# Mutating a nanobody against an archaeal JAB domain

The residue that caught my eye in this site was an arginine on one of the target's strands, its long side chain offering both a greasy stem and a positively charged tip. The target was a JAB domain-containing protein from Candidatus Woesearchaeota, and the binder was a nanobody. All structures and binding effects here were computed rather than measured, so they may be mistaken.

Target sequence: MLKPFSKVVLSSETAEDIAVLAAEAAPREFFSFVGGKVRDGVLRLDGLYYQQYYASEQFATVFHNLPMLNDCQATVHSHPGIARPSAADLHTFGKHGLVHFIIAKPYRIVDLRCFDKQGVPLAFSIERPLRKAY

Starting nanobody: EVQLVESGGGTVQPGGSLRLSCEVSGTTVSKAEVGWDRQAPGKQRELVATINSDGDIDYADSVKGRFAISRDKDKNTVYLEMNNLKPEDTAVYYCDVFIWIGDGLTAEYSWGQGTQVTVSS

Backbone model:
Amino acid sequence: MLKPFSKVVLSSETAEDIAVLAAEAAPREFFSFVGGKVRDGVLRLDGLYYQQYYASEQFATVFHNLPMLNDCQATVHSHPGIARPSAADLHTFGKHGLVHFIIAKPYRIVDLRCFDKQGVPLAFSIERPLRKAY
Amino acid sequence: EVQLVESGGGTVQPGGSLRLSCEVSGTTVSKAEVGWDRQAPGKQRELVATINSDGDIDYADSVKGRFAISRDKDKNTVYLEMNNLKPEDTAVYYCDVFIWIGDGLTAEYSWGQGTQVTVSS
């Protein structure tokens, strides 16, 4: 099956927010849905929605009835260890979202990793929003 | 651009040993997250072992105590020592590297062509 996108772009503001929120939540797990949709083969991600501050592999299941979830095509959560998905993470990844981020201690932007639903690592870019015409 | 070349695969009997090598260019293995994955015919690609940039190592449960990952800064090479090999270890083994490029703006994940390991009686 062809992917609906060939490129993943995360806004710099969202990346900064993830790093801050994950660090503030530690040692508790941080989870959030990430806003964005595919346009012209690019999955553009901006904004955090429905942030949670507790460990639960059932996060995505509990929140699938939330409004605007179709506008949140990614998730993010934090690990105290290596930023690779566990078996429980892979189960959760299969429930909602096109891509999934993990941020590991010490929760800097450079500690972000991106994965598809099967846990295969994906390349991604961090960009500032495009400048609008005045 | 990161390039990876795996070598050291081959055919061995059960209980045998192999050492896989991955020569890396375009980045420094001591600053990267490096690892080995494998894929057997008809199965999903699975993690075998990783070393992150801080030196933390993780192994798949199926290989703990039998496999050892390491890196050599002088040769810019990642190794996987495989001991007490079993038929279920038969797979193509891939070396992988994760790095940030463009002043930390682009996350890049690279892997090589793979090297075949066959364990048969």
């Amino acid at each position: 099956m062809l992917k609906p996108f060939s490129k993943v772009v995360l806004s710099s503001e969202t990346a900064e927010d993830i790093a801050v929120l994950a660090a503030e939540a530690a040692p508790r797990e941080f989870f959030s849905f990430v806003g964005g949709k595919v346009r012209d083969g690019v999955l553009r991600l901006d904004g955090l929605y429905y942030q949670q501050y507790y460990a639960s592999e059932q996060f995505a299941t509990v929140f699938h009835n939330l409004p605007m979830l179709n506008d949140c095509q990614a998730t993010v959560h934090s690990h105290p260890g290596i930023a690779r998905p566990s078996a429980a993470d892979l189960h959760t990844f299969g429930k909602h979202g096109l891509v999934h981020f993990i941020i590991a201690k010490p929760y800097r932007i450079v500690d972000l990793r991106c994965f598809d639903k099967q846990g295969v690592p994906l390349a991604f870019s961090i960009e500032r929003p495009l400048r609008k015409a005045y | 651009e990161v390039q990876l070349v795996e070598s050291g695969g081959g055919t061995v009997q059960p209980g045998g040993s192999l050492r896989l090598s991955c020569e890396v260019s375009g980045t420094t293995v001591s600053k990267a997250e490096v690892g080995w994955d494998r894929q057997a015919p008809g199965k999903q690609r699975e993690l075998v072992a990783t070393i992150n940039s801080d030196g933390d190592i993780d192994y798949a449960d199926s290989v703990k105590g039998r496999f050892a990952i390491s890196r050599d800064k002088d040769k810019n090479t990642v190794y996987l020592e495989m001991n007490n090999l079993k038929p279920e270890d038969t797979a193509v083994y891939y070396c992988d590297v994760f790095i940030w490029i463009g002043d930390g703006l682009t996350a890049e994940y690279s892997w090589g062509q793979g090297t075949q390991v066959t364990v048969s009686s």

Numbering runs sequentially along each chain, with no antibody scheme. That arginine was target Arg113, and it met nanobody Glu33 and Phe98. Nearby, the nanobody's CDR3 loop paired backbone to backbone with the target strand running from Phe124 to Ile126. Each trial was made on the best design so far, which I call the baseline.

## Trial 1: Ile57Val and Ala107Val

With Ile57Val in CDR2 and Ala107Val in CDR3, predicted binding went down sharply. Ile57 had no consistent target contact, while Ala107 shared backbone hydrogen bonding with target Phe124 and rested against it. The variant could not be placed reliably on the target. I suspected the contacting position, but the pair left that unproven.

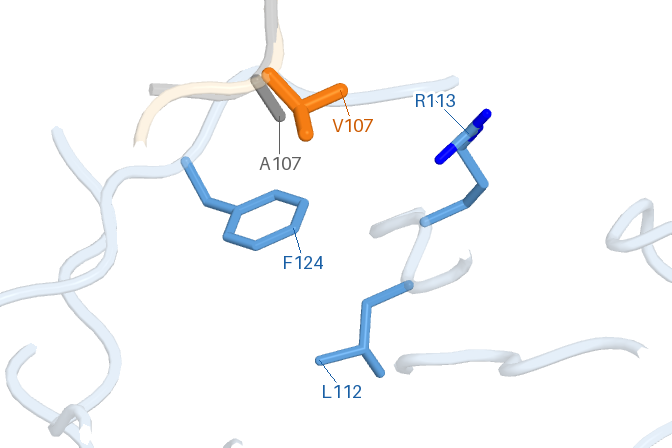
Ala107Val near target Leu112, Arg113 and Phe124, with the old side chain gray, the new one orange and target residues blue, as in all close-ups. These views use one predicted model apiece and draw its polar contacts as dashes; only those that persist from model to model count as bonds in the text.

## Trial 2: Trp100Tyr and Thr106Gln

The way I saw it, Trp100Tyr with Thr106Gln, both in CDR3, was a loss for predicted binding. Trp100 had nestled against target Val110, Phe124 and Ile126 and hydrogen-bonded to the Val110 backbone, whereas Thr106 only grazed the strand. No dependable complex emerged. Tyrosine's smaller ring and differently placed donor may have suited that patch less well.

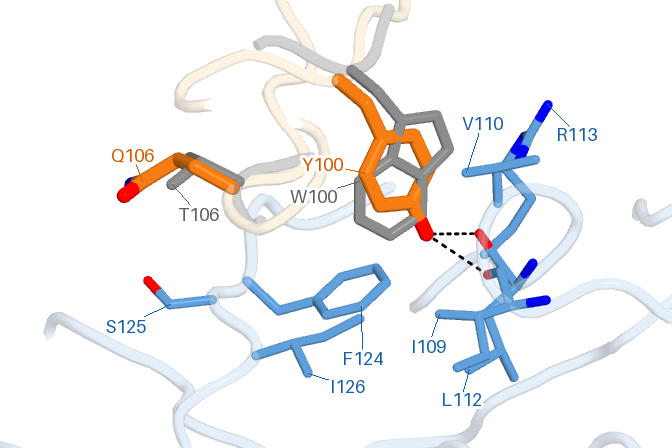
Trp100Tyr and Thr106Gln near target Val110, Phe124, Ser125 and Ile126.

## Trial 3: Thr106Ser and Tyr109Trp

The predicted affinity of the CDR3 variant Thr106Ser with Tyr109Trp came out even with the baseline. Serine skimmed target Phe124 and Ser125 as threonine had, and tryptophan took over tyrosine's contact with target Pro121. Either aromatic ring can lie against a proline, so the tie made sense. Neither mutation was kept.

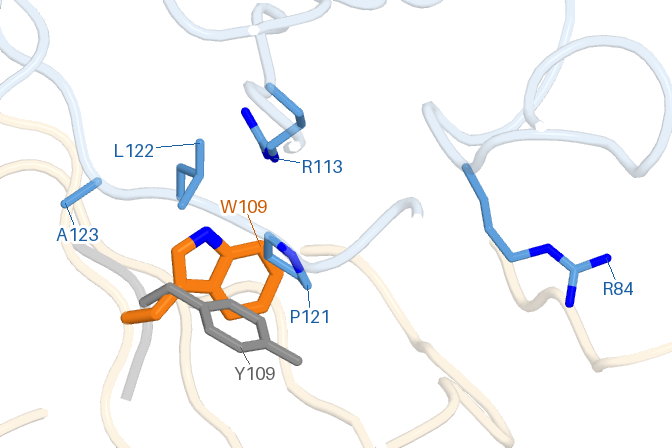
Tyr109Trp near target Arg84, Arg113 and Pro121.

## Trial 4: Asp58Val and Trp100Val

If tested, Asp58Val in CDR2 with Trp100Val was expected to come out far behind the baseline. Asp58 had leaned on target Ile82, and the variant had no trustworthy binding mode. Valine offers neither tryptophan's broad face nor its side-chain donor, which seemed the likelier problem, though the mutations were not separated.

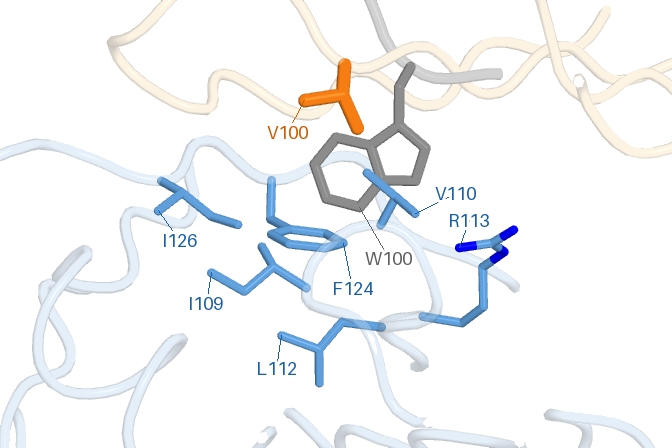
Trp100Val near target Val110, Phe124 and Ile126.

## Trial 5: Asp58His and Leu105Thr

With Asp58His and the CDR3 mutation Leu105Thr, predicted binding went up sharply. His58 lay against target Ile82 as aspartate had, and Thr105 kept the backbone pairing with target Ile126, so the contacts did not explain the gain. A mostly neutral ring may suit isoleucine better than a carboxylate does, and threonine favors strand conformations. Both entered the baseline.

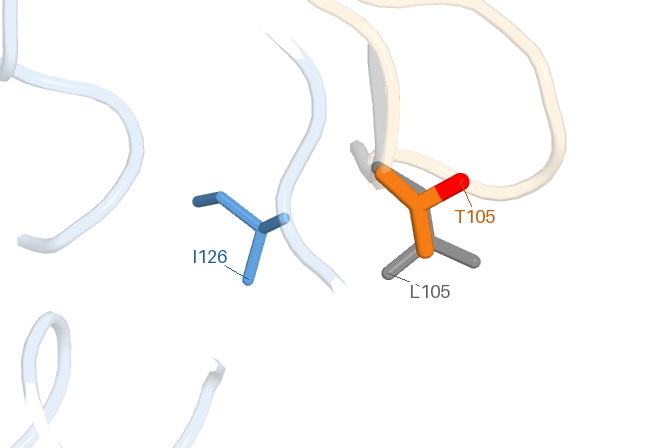
Leu105Thr beside target Ile126.

## Trial 6: Tyr109Glu

I read Tyr109Glu as a heavy loss for predicted binding. In the new baseline, Tyr109 covered target Pro121 and hydrogen-bonded to target Arg84. With glutamate, the nanobody found no convincing position. An acid near an arginine looked attractive on paper, but apparently could not make up for the missing ring.

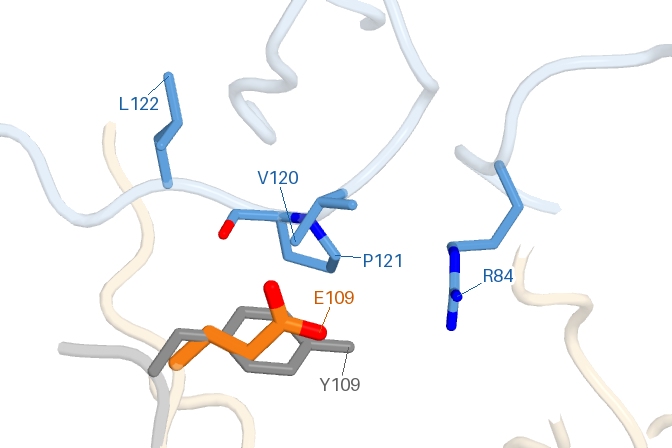
Tyr109Glu, laid onto the earlier design's pose, near target Arg84 and Pro121.

## Trial 7: Tyr109Trp

The computed affinity of Tyr109Trp on its own came out even with the baseline. Tryptophan gave up the hydrogen bond to target Arg84 but spread across Arg84, Arg113, Pro121 and Leu122, while nanobody Glu33 gained a salt bridge to Arg84. The gains and the loss may have cancelled. Tyrosine stayed.

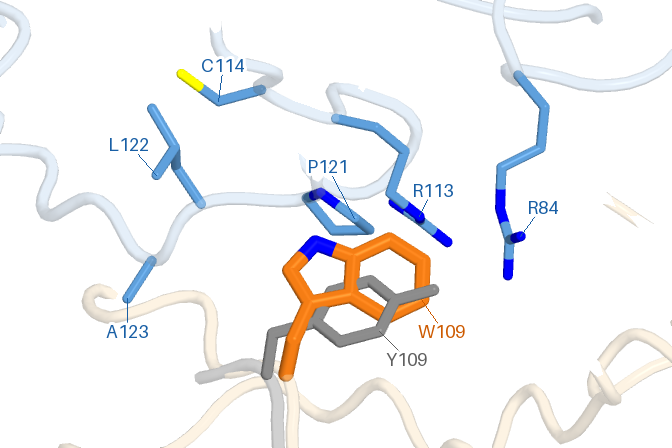
Tyr109Trp near target Arg84, Arg113, Pro121 and Leu122.

## Trial 8: Phe98Glu and Tyr109Phe

Put to the test, Phe98Glu with Tyr109Phe, both in CDR3, was expected to land well behind the baseline. Phe98 had lain against target Arg113, an arrangement that can provide cation-pi attraction. Glutamate removed that ring, while Phe109 lacked the hydroxyl that had reached target Arg84. The modelled complex was too uncertain to tell which mattered.

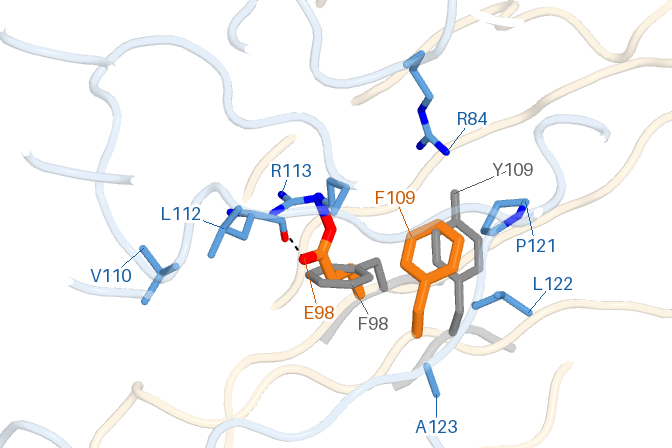
Tyr109Phe and Phe98Glu near target Arg84, Arg113 and Pro121.

## Trial 9: Ala107Tyr and Glu108Gln

When Ala107Tyr and Glu108Gln were made in CDR3, predicted binding fell a long way. Glu108 had only brushed target Ala123, but Ala107 sat directly against target Phe124. No reliable arrangement was found. My guess was that tyrosine was too bulky for the paired strands, though the lost charge could have contributed.

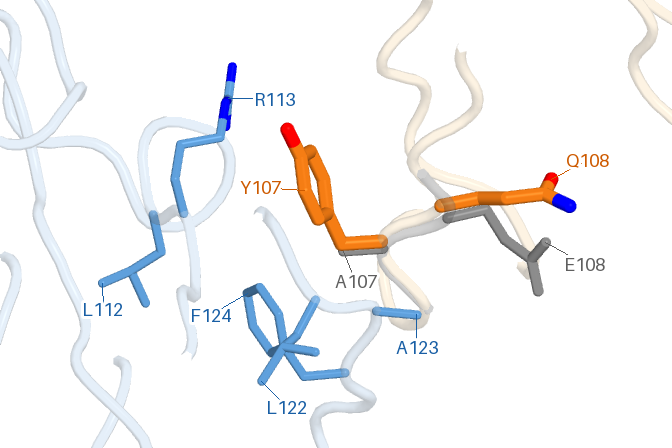
Ala107Tyr and Glu108Gln near target Ala123 and Phe124.

## Trial 10: Phe98Arg and Tyr109Phe

To my eye, Phe98Arg with Tyr109Phe was a large loss for predicted binding. Arginine replaced the ring beside target Arg113 with a like charge, the hydroxyl at 109 was gone again, and the placement was unreliable. Repulsion was plausible, but glutamate had fared badly too. The lost ring and the shared Tyr109Phe both remained suspects.

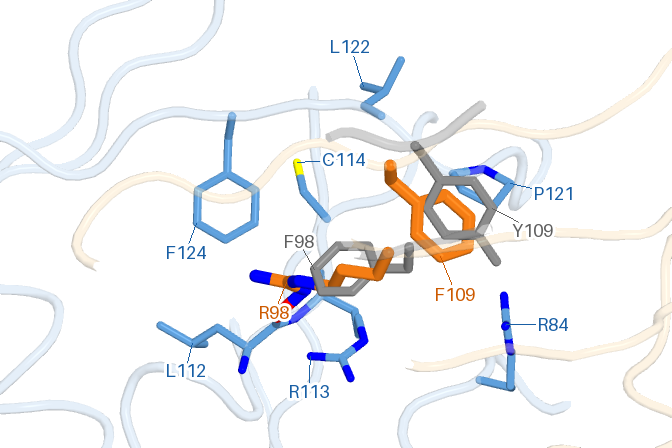
Tyr109Phe and Phe98Arg near target Arg84, Arg113 and Pro121.

## Trial 11: Asp54Gly and Phe98Leu

Set against the baseline, the predicted affinity of Asp54Gly in CDR2 with Phe98Leu came out far behind. Glycine removed Asp54's salt bridge to target Arg108, and leucine offered target Arg113 a greasy surface with no aromatic face. The variant settled into no credible complex, and either loss could have been responsible.

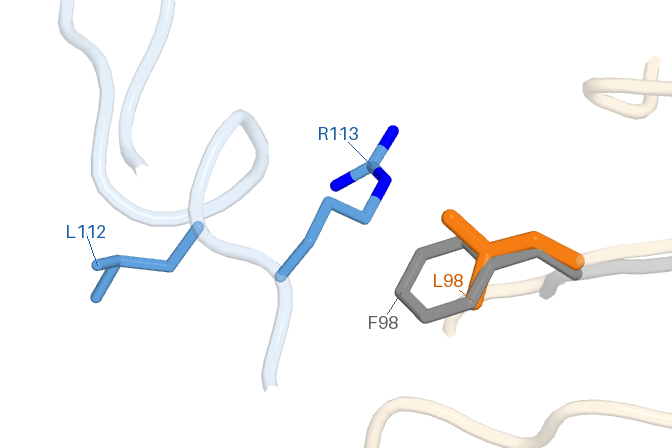
Phe98Leu near target Leu112 and Arg113.

## Trial 12: Trp100Phe

If tested, Trp100Phe was expected to trail the baseline. Phenylalanine still touched target Val110, Phe124 and Ile126, but the hydrogen bond to the Val110 backbone disappeared, as did one from nanobody Thr106 to target Ser125. This single mutation isolated tryptophan's value. Alongside the tyrosine and valine variants, it suggested that the patch preferred a large ring with a well-placed NH.

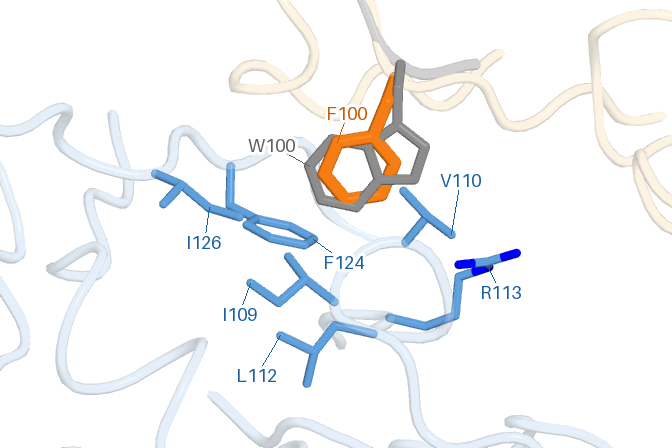
Trp100Phe near target Val110, Phe124 and Ile126.

## Trial 13: Asp96Tyr and Ala107Thr

With Asp96Tyr and Ala107Thr in CDR3, predicted binding went up. Asp96 had made no lasting contact, whereas Tyr96 hydrogen-bonded to target Arg84. Thr107 kept alanine's contacts with target Phe124 and added a side-chain hydrogen bond to its backbone. Nanobody Trp100 also reached target Ile109, and nanobody Tyr109 reached target Leu122.

Threonine is shaped much like valine, so its hydroxyl may explain the contrast with trial 1, though the partner mutations and baselines differed. Both mutations were carried forward.

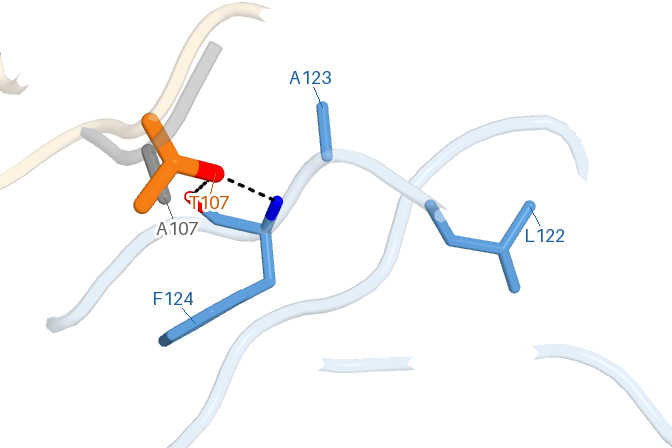
Ala107Thr beside target Leu122, Ala123 and Phe124.

## Trial 14: Tyr109Trp

As I saw it, Tyr109Trp on this baseline was a gain for predicted binding. Tyrosine had touched target Pro121 and Leu122. Tryptophan lay against Arg84, Arg113 and Pro121 and hydrogen-bonded to the Leu122 backbone, although nanobody Tyr96 lost its bond to Arg84.

The Leu122 bond had been absent in the two earlier ties, so the mutations at 96 and 107 may have positioned the ring to form it. Trp109 joined the baseline.

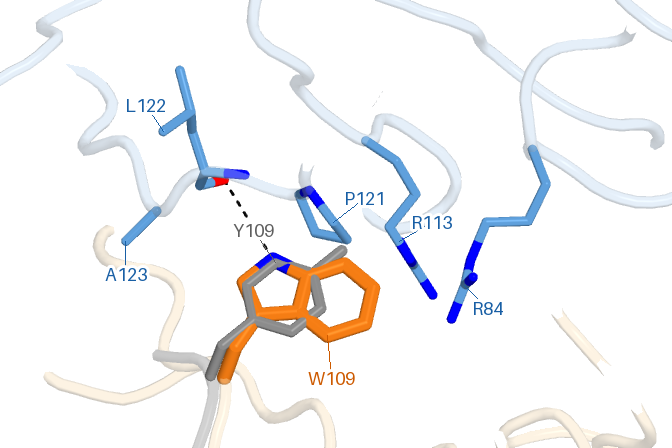
Tyr109Trp near target Arg84, Arg113, Pro121 and Leu122.

## Trial 15: Phe98Glu and Thr105Val

The modelled affinity of Phe98Glu with Thr105Val came out far behind the baseline. Glu98 stayed against target Arg113 and even formed a salt bridge with it, and Val105 kept the backbone pairing with target Ile126. However, nanobody Trp109 lost its bond to target Leu122. I inferred that Phe98's ring might help support the loop, though Thr105Val could have shared the blame.

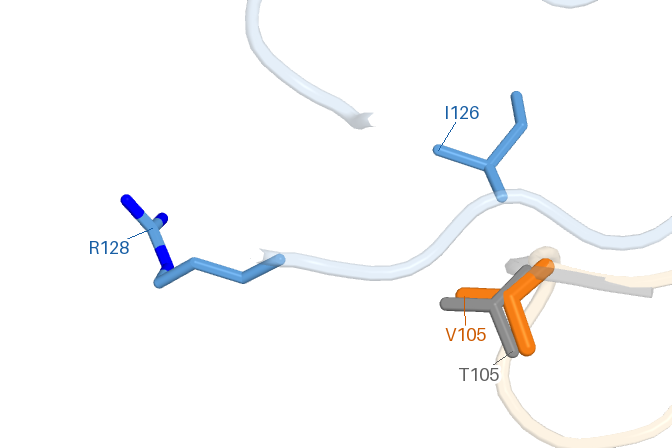
Thr105Val near target Ile126 and Arg128.

## Trial 16: Glu33Ser

In a test, Glu33Ser in CDR1 was expected to finish behind the baseline. Glutamate had formed a salt bridge with target Arg113, which the short, neutral serine hardly reached. Framework Trp111 of the nanobody also came off target Pro121. With nothing else mutated, this was good evidence for a long acidic side chain here.

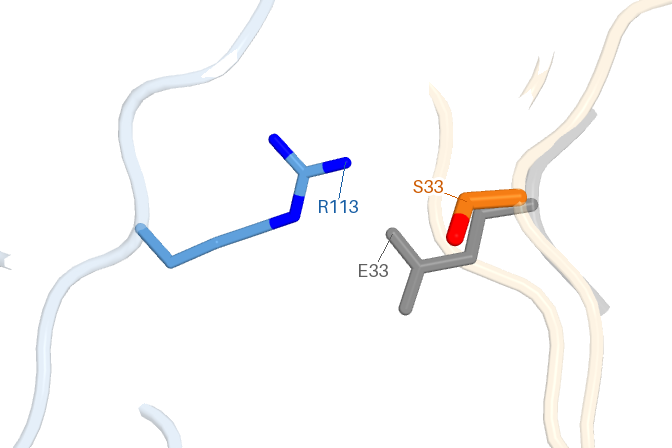
Glu33Ser beside target Arg113.

## Trial 17: Glu33Leu and Tyr96Asn

With Glu33Leu and Tyr96Asn, predicted binding went down steeply. Leucine made only glancing contact with target Arg113, and Asn96, like Tyr96 by then, just skirted target Arg84. Elsewhere, nanobody Leu47 left target Ile82, the Asp54 salt bridge to target Arg108 broke, and Trp109 lost its bond to target Leu122. Losing the acid may have loosened the whole interface, though the smaller residue at 96 could also have mattered.

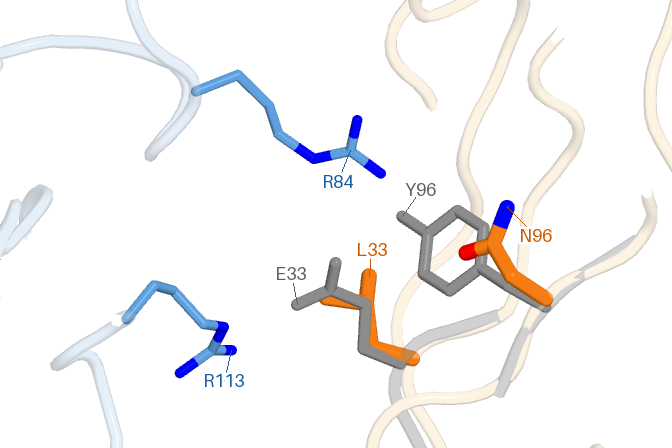
Glu33Leu and Tyr96Asn near target Arg84 and Arg113.

## The final design

The best design came from trial 14 and carried Asp58His, Asp96Tyr, Leu105Thr, Ala107Thr and Tyr109Trp. It was predicted to bind far better than the start, with a confidently modelled interface.

Final nanobody: EVQLVESGGGTVQPGGSLRLSCEVSGTTVSKAEVGWDRQAPGKQRELVATINSDGDIHYADSVKGRFAISRDKDKNTVYLEMNNLKPEDTAVYYCYVFIWIGDGTTTEWSWGQGTQVTVSS

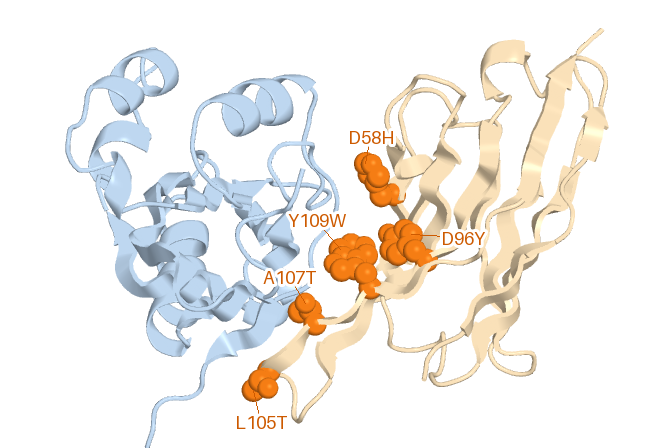
The whole final complex, with the target pale blue, the nanobody pale orange and side chains that differ from the start as orange spheres.

## What this target wanted

The predictions favored a CDR3 paired with the target's Phe124 to Ile126 strand, with threonines at nanobody positions 105 to 107 and a tryptophan on either side. Trp100 covered the hydrophobic patch and bonded to the target's Val110 backbone. Trp109 covered target Pro121 and bonded to the Leu122 backbone, but beat tyrosine only once Tyr96 and Thr107 were present.

Around target Arg113, they favored an acid at nanobody position 33 and, less certainly, an aromatic ring at 98, which was never mutated alone. Nanobody Asp37 and Asp54 paired with target Arg84 and Arg108, while Leu47 and His58 covered target Ile82. His58 and Thr105 shared their credit, as did Tyr96 and Thr107.

The predictions argued against shrinking Trp100, neutralizing Glu33 and, from paired mutations only, placing valine or tyrosine at 107. They also disfavored trading the rings at 98 or 109 for glutamate, even with a target arginine close by.